# Side-chain chemistry of a minibinder against a YcfA-like protein

The site on the YcfA-like protein of Enterobacterales poses a mixed chemical problem. Exposed strand backbone, hydrophobic side chains and basic residues lie close together, so a binder must balance burying surface against stripping water from polar groups. All structures and outcomes described here are computed predictions about the interface, not measurements.

Target sequence: MESGELIKRLQDAGWQIRGGKKTNDGSHITLCKPGIRKIITLPHPRKELSKGMLRQAQQIAGIKLI

Starting minibinder, 88 residues: SSAENLQLARNLLLKIEDYLTFIEQLMEDLPKARNRLDKLAAKLESVGNLIVNKVNSGKFSKKVAKEVLKMLDSIMDSAYEEQDKEYQ

Here is the predicted structure of the unmutated complex.
Amino acid sequence: MESGELIKRLQDAGWQIRGGKKTNDGSHITLCKPGIRKIITLPHPRKELSKGMLRQAQQIAGIKLI
Amino acid sequence: SSAENLQLARNLLLKIEDYLTFIEQLMEDLPKARNRLDKLAAKLESVGNLIVNKVNSGKFSKKVAKEVLKMLDSIMDSAYEEQDKEYQ
């Protein structure tokens, strides 16, 4: 799964990008959701996210990714 | 400009705060990796200190910001490798 697809899936589930992305290449972004204590940080842009990243995002966000 | 450089430094410090929060979450979820993740958190704090020192000495620039981003990316990639070990 590309990072852009995970970001879209998270945004569709009510997650928001925190702090805005101001820099290019090799950045990591952070998403948050009101009412959820944990945050999600992921590399972007990235062509293929690891299964570990997807499983943790799935557990935190409560959405099916894998 | 000096104002642009200070804003870059501020933005990077805010990123470091978020990355530290995420690593603390990983330490909670991956107790076997806690010591290695704690070392990564210490590296993030050291990068934060580097930013502050460069700002205070008037040496923070766009070039320094790019070097900081490479350091942050390397630290966060190592944190993600700890996640992947857990799923092996």

The binder engages the site through helices 1 and 3. Each variant is made from, and compared with, the template, meaning the best design so far.

## 1. Leucine 26 to methionine

Mutating leucine 26 to methionine in helix 1 strengthens the predicted interaction. Both side chains only graze target Gln56, but binder Phe22 gains contact with target Ile40, suggesting an indirect adjustment of packing. Met26 enters the template.

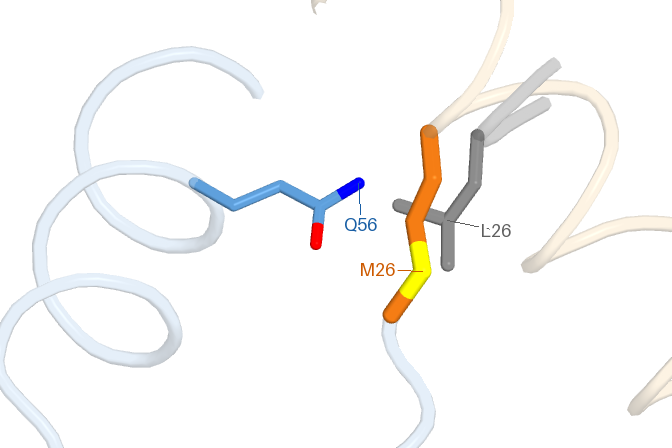
Leucine 26 to methionine beside target Gln56, with the old side chain gray, the new one orange and target residues blue. Dashes in these pictures mark polar contacts in a single prediction; the description keeps to bonds found in a majority of the models.

## 2. Phenylalanine 22 to proline, glutamine 25 to valine

Versus the template, this double variant is predicted to be the weaker binder. Binder Phe22 ordinarily lies against target Ile39, Ile40, Thr41 and Gln56, while binder Gln25 hydrogen-bonds to the target's Ile39 backbone. The variant cannot be placed reliably. Proline may disrupt helix 1, although neither mutation is tested alone.

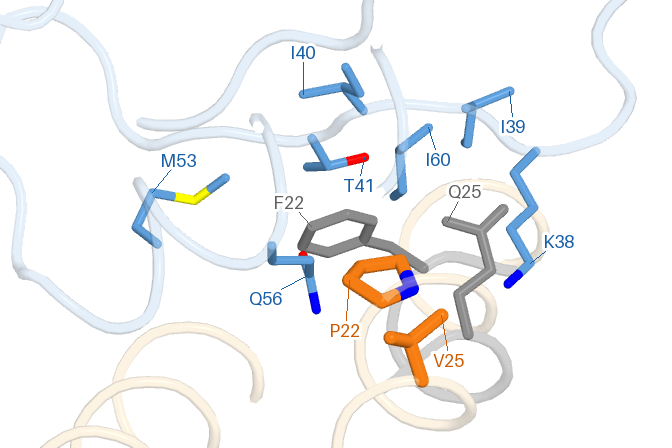
Phenylalanine 22 to proline and glutamine 25 to valine, near target Lys38, Ile39, Thr41 and Gln56.

## 3. Phenylalanine 22 to tyrosine

According to the model, phenylalanine 22 to tyrosine likely has little effect on binding. The ring keeps its partners, apparently accommodating the hydroxyl. Binder Tyr87 gains hydrogen bonds to target Gln56 and Gln59, while binder Gln83 loses its bond to the former. The template stands.

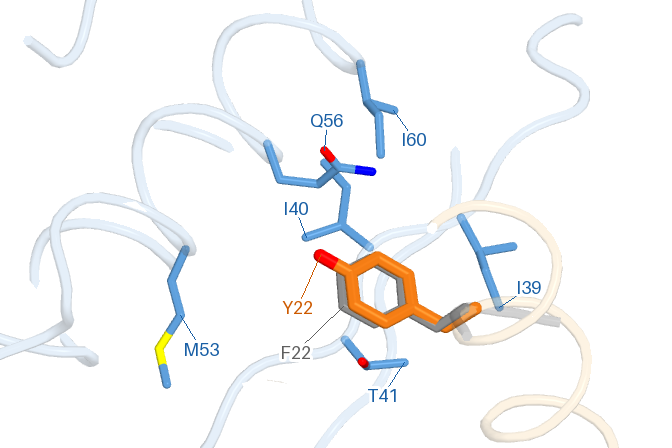
Phenylalanine 22 to tyrosine, near target Ile39, Ile40, Thr41 and Gln56.

## 4. Glutamine 83 to methionine

Carrying glutamine 83 to methionine in helix 3, the binder is essentially unchanged in predicted binding. Hydrogen bonds to target Gln56 and the Met53 backbone give way to packing against both residues, plausibly an even exchange. Glutamine stays.

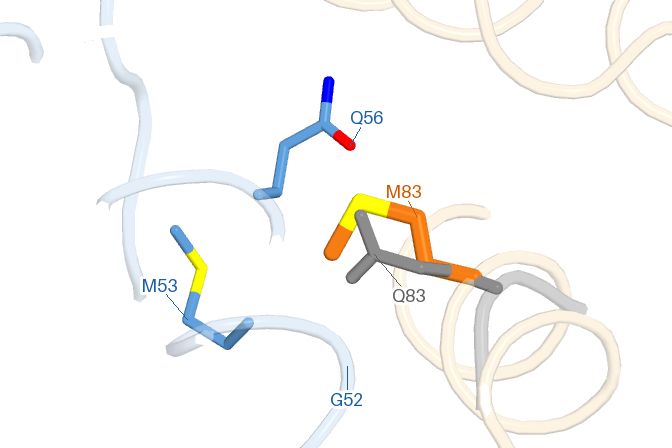
Glutamine 83 to methionine, near target Gly52, Met53 and Gln56.

## 5. Phenylalanine 22 to methionine, lysine 66 to asparagine

Once these mutations are introduced, the design is expected to bind more weakly. No dependable bound arrangement emerges. Flexible methionine may replace the flat ring poorly against the target strand. Binder Lys66, in helix 3, has no persistent target contact, but its replacement could also contribute.

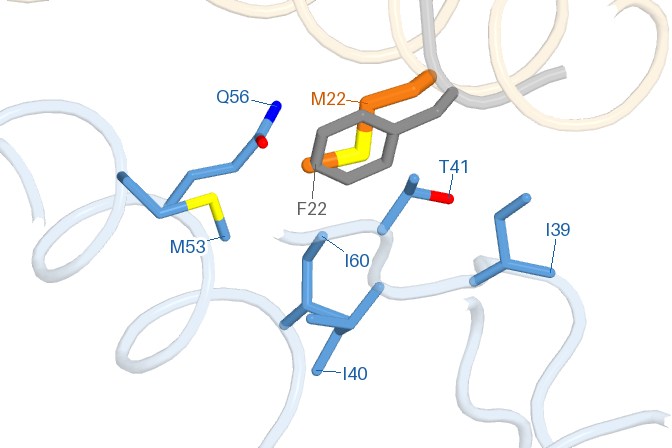
Phenylalanine 22 to methionine, near target Ile39, Ile40, Thr41 and Gln56.

## 6. Aspartate 73 to methionine

Mutating aspartate 73 to methionine in helix 3 weakens the modelled interaction. Aspartate touches and hydrogen-bonds to target His28, whereas methionine rests against target Ser27. Binder Tyr19 also loses its bond to that histidine's backbone. A short polar side chain seems better suited here.

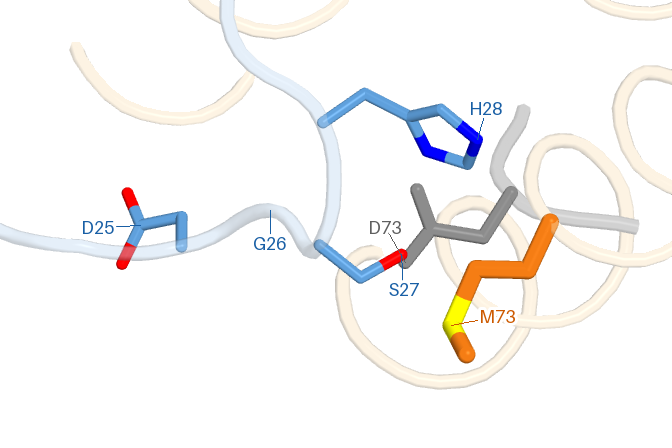
Aspartate 73 to methionine, near target Ser27 and His28.

## 7. Tyrosine 80 to phenylalanine

Compared with the template, the tyrosine 80 to phenylalanine variant is predicted to bind far more strongly. This helix 3 ring still meets target His28, Pro43 and Met53, but gives up hydrogen bonds to the target backbone at Thr41 and Leu42. Binder Leu69 newly reaches target Asp25. A hydroxyl held on a long, rigid ring may cost more in crowding or lost hydration than its bonds repay. Phe80 is carried forward.

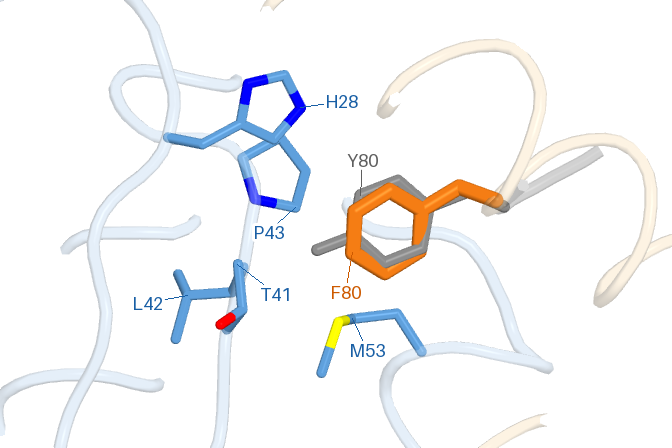
Tyrosine 80 to phenylalanine, among target His28, Thr41, Leu42, Pro43 and Met53.

## 8. Glutamine 83 to methionine, alongside Phe80

The model suggests that glutamine 83 to methionine has little effect on binding in this template either. Packing again replaces hydrogen bonds to target Met53 and Gln56. A salt bridge gained between binder Asp29 and target Lys38 brings no evident advantage, and the mutation is set aside.

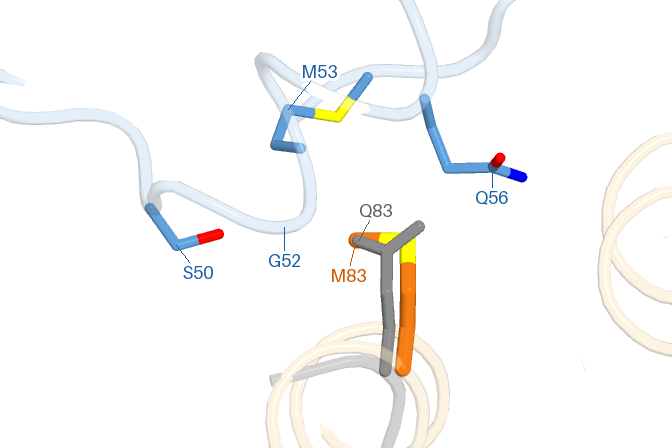
Glutamine 83 to methionine, near target Ser50, Gly52, Met53 and Gln56.

## 9. Phenylalanine 80 to isoleucine, glutamine 83 to asparagine

With both mutations, the binder is about level with the template in computed binding. Isoleucine retains only target Met53, and asparagine only target Gly52. The contacts do not explain why these losses are tolerated. Neither mutation is kept.

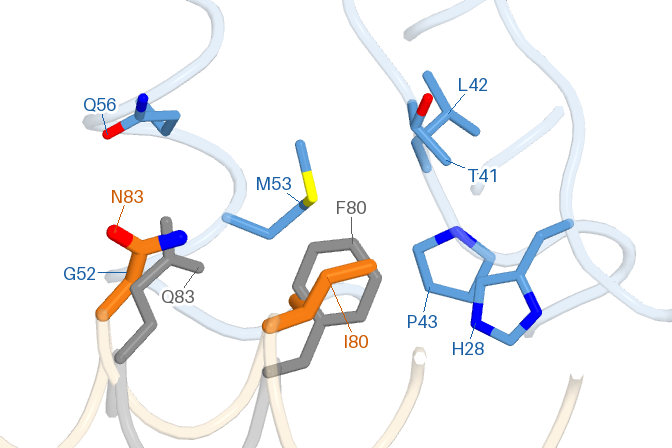
Phenylalanine 80 to isoleucine and glutamine 83 to asparagine, near target His28, Pro43, Gly52 and Met53.

## 10. Threonine 21 to tyrosine, tyrosine 87 to aspartate

Introducing this pair produces a weaker predicted binder. In helix 1, Tyr21 keeps threonine's contact with target Ile39 and adds target Lys38 and the Arg37 backbone. In helix 3, Asp87 replaces packing against target Gly52 and Arg55 with a backbone hydrogen bond and a salt bridge. These polar links may not repay the lost aromatic surface, though either mutation could be responsible.

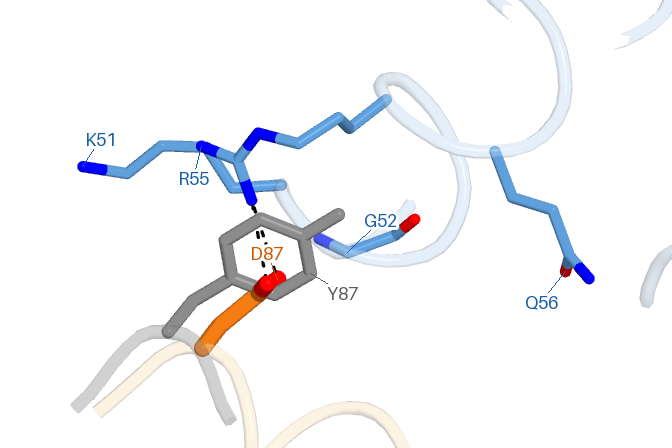
Tyrosine 87 to aspartate, near target Gly52 and Arg55.

## 11. Isoleucine 16 to leucine, phenylalanine 22 to tyrosine

Together, these helix 1 mutations strengthen the predicted interaction. Position 16 makes no lasting target contact before or after. Binder Tyr22 stays on the target strand but leaves target Gln56, while binder Asp29 gains bonds to target Gln56 and Lys38. Tyrosine alone is neutral in variant 3, hinting at a role for leucine, but the templates differ and the credit remains unresolved. Both mutations are retained.

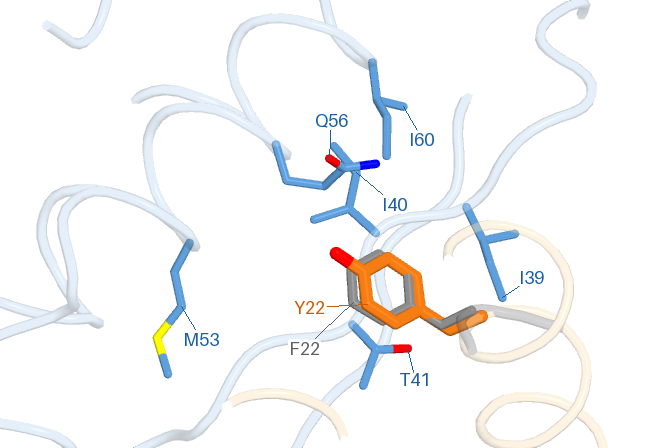
Phenylalanine 22 to tyrosine, beside target Ile39, Ile40, Thr41 and Gln56.

## 12. Phenylalanine 80 to glutamine

Against the template, the phenylalanine 80 to glutamine variant is predicted to bind about equally well. Glutamine keeps contact with target Pro43 and trades the ring's other packing for hydrogen bonds to target His28 and the Thr41 backbone. Polarity thus seems acceptable here on a flexible side chain. Phenylalanine stays.

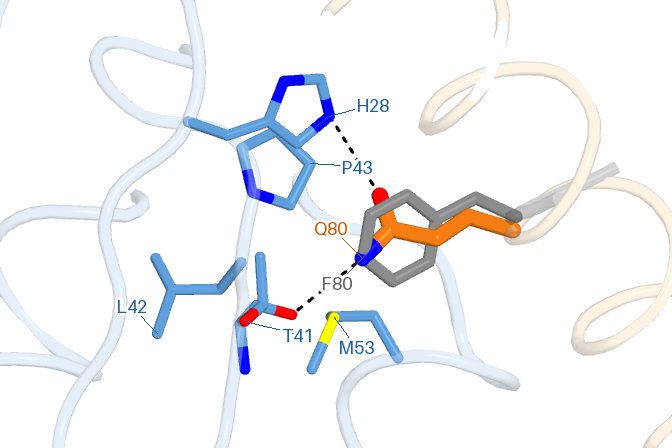
Phenylalanine 80 to glutamine, near target His28, Thr41 and Pro43.

## 13. Asparagine 11 to threonine, aspartate 18 to histidine

By the model's account, these helix 1 mutations likely diminish binding. Position 11 touches target Thr23 either way. Binder His18 still lies against target Arg18 and Thr30 but lacks aspartate's salt bridge to the arginine, and the bridge from binder Asp77 to target Arg46 also disappears. Lost charge pairing is a plausible cause, although the mutations are not separated.

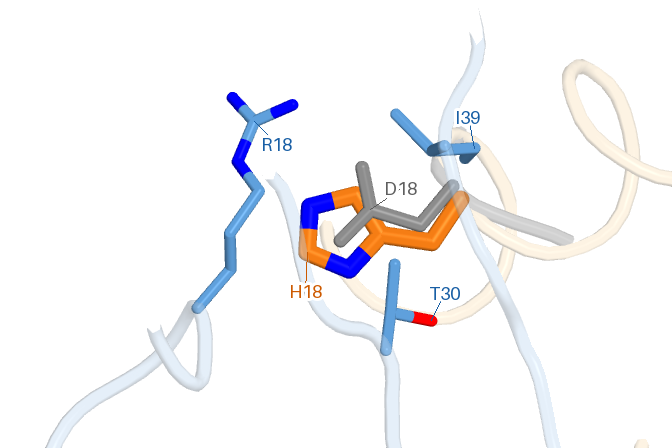
Aspartate 18 to histidine, near target Arg18, Thr30 and Ile39.

## 14. Threonine 21 to isoleucine, aspartate 29 to methionine

Carrying this helix 1 pair, the binder is improved in predicted binding. Isoleucine preserves the contact with target Ile39 while offering a more hydrophobic surface. Methionine exchanges a salt bridge to target Lys38 and a hydrogen bond to target Gln56 for packing against both and against target Ile60. Greater nonpolar burial may explain the joint gain. Both mutations enter the template.

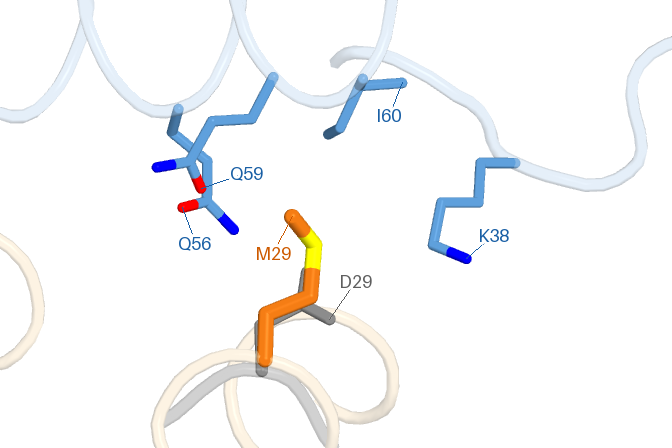
Aspartate 29 to methionine, near target Lys38, Gln56 and Ile60.

## 15. Isoleucine 21 to leucine

Once isoleucine 21 becomes leucine, modelled binding is neither tighter nor weaker. Both isomers rest against target Ile39, suggesting that their branching matters little. Isoleucine stays.

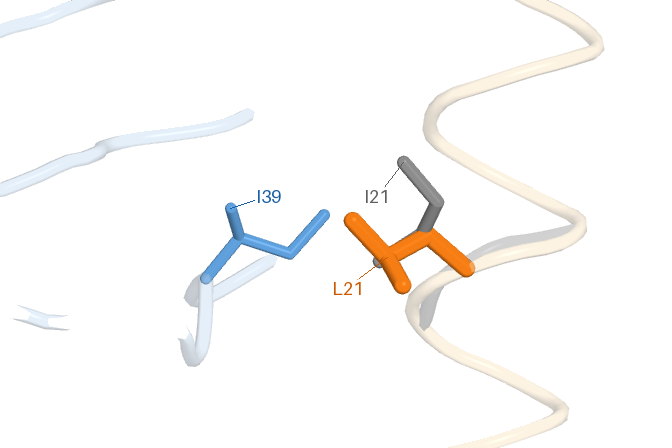
Isoleucine 21 to leucine, beside target Ile39.

## 16. Isoleucine 21 to arginine, glutamine 83 to arginine

These two mutations weaken the computed interaction. Binder Arg21 keeps contact with target Ile39 and bonds to the target's Arg37 backbone, but brings positive charge close to target Arg18. Binder Arg83 lies against target Gly52, Met53 and Gln56 without glutamine's backbone hydrogen bond, and binder Phe80 loses target Met53. Repulsion and disturbed packing may both contribute.

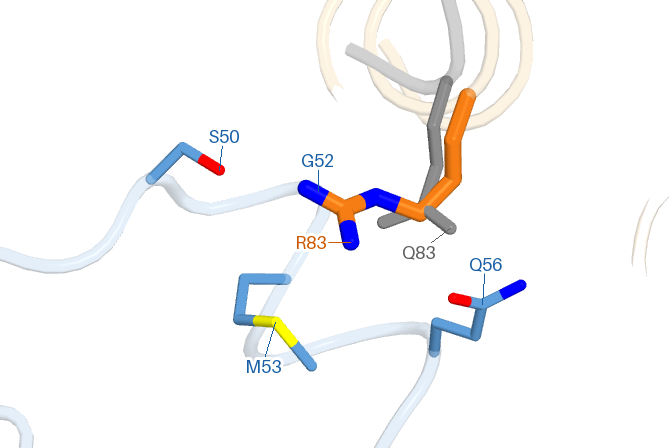
Glutamine 83 to arginine, near target Gly52, Met53 and Gln56.

## What the target asks of a binder

The best design is variant 14, predicted to bind far better than the start. It carries Leu16, Ile21, Tyr22, Met26, Met29 and Phe80.

Final sequence: SSAENLQLARNLLLKLEDYLIYIEQMMEMLPKARNRLDKLAAKLESVGNLIVNKVNSGKFSKKVAKEVLKMLDSIMDSAFEEQDKEYQ

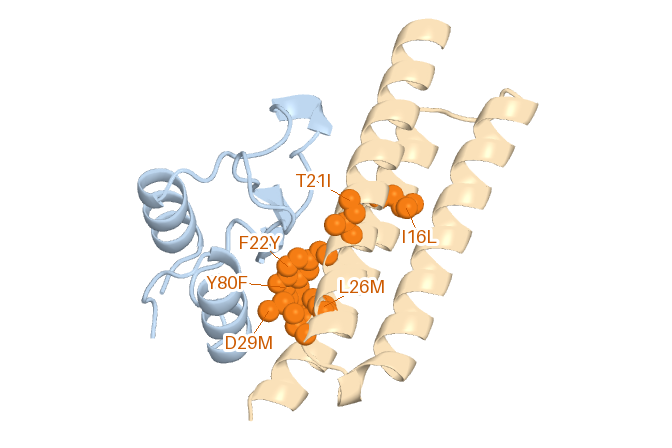
The final complex, with the target pale blue, the binder pale orange and side chains that differ from the start as orange spheres.

On helix 1, the predictions favor an aromatic ring at position 22 against target Ile39 to Thr41, and methionine at 26. Paired mutations also support leucine at 16, an aliphatic residue at 21 beside target Ile39, methionine at 29 reaching target Ile60, and aspartate at 18 opposite target Arg18.

On helix 3, they favor aspartate at 73 beside target His28 and phenylalanine at 80, where glutamine is tolerated, as is isoleucine alongside binder Asn83. Position 83 accepts glutamine or methionine, and tyrosine at 87 appears worth keeping against target Gly52 and Arg55.

The predictions disfavor tyrosine at 80 and methionine at 73. Less certainly, because the evidence comes from pairs, they argue against proline or methionine at 22, valine at 25, histidine at 18, aspartate at 87, and added arginines facing this already basic surface.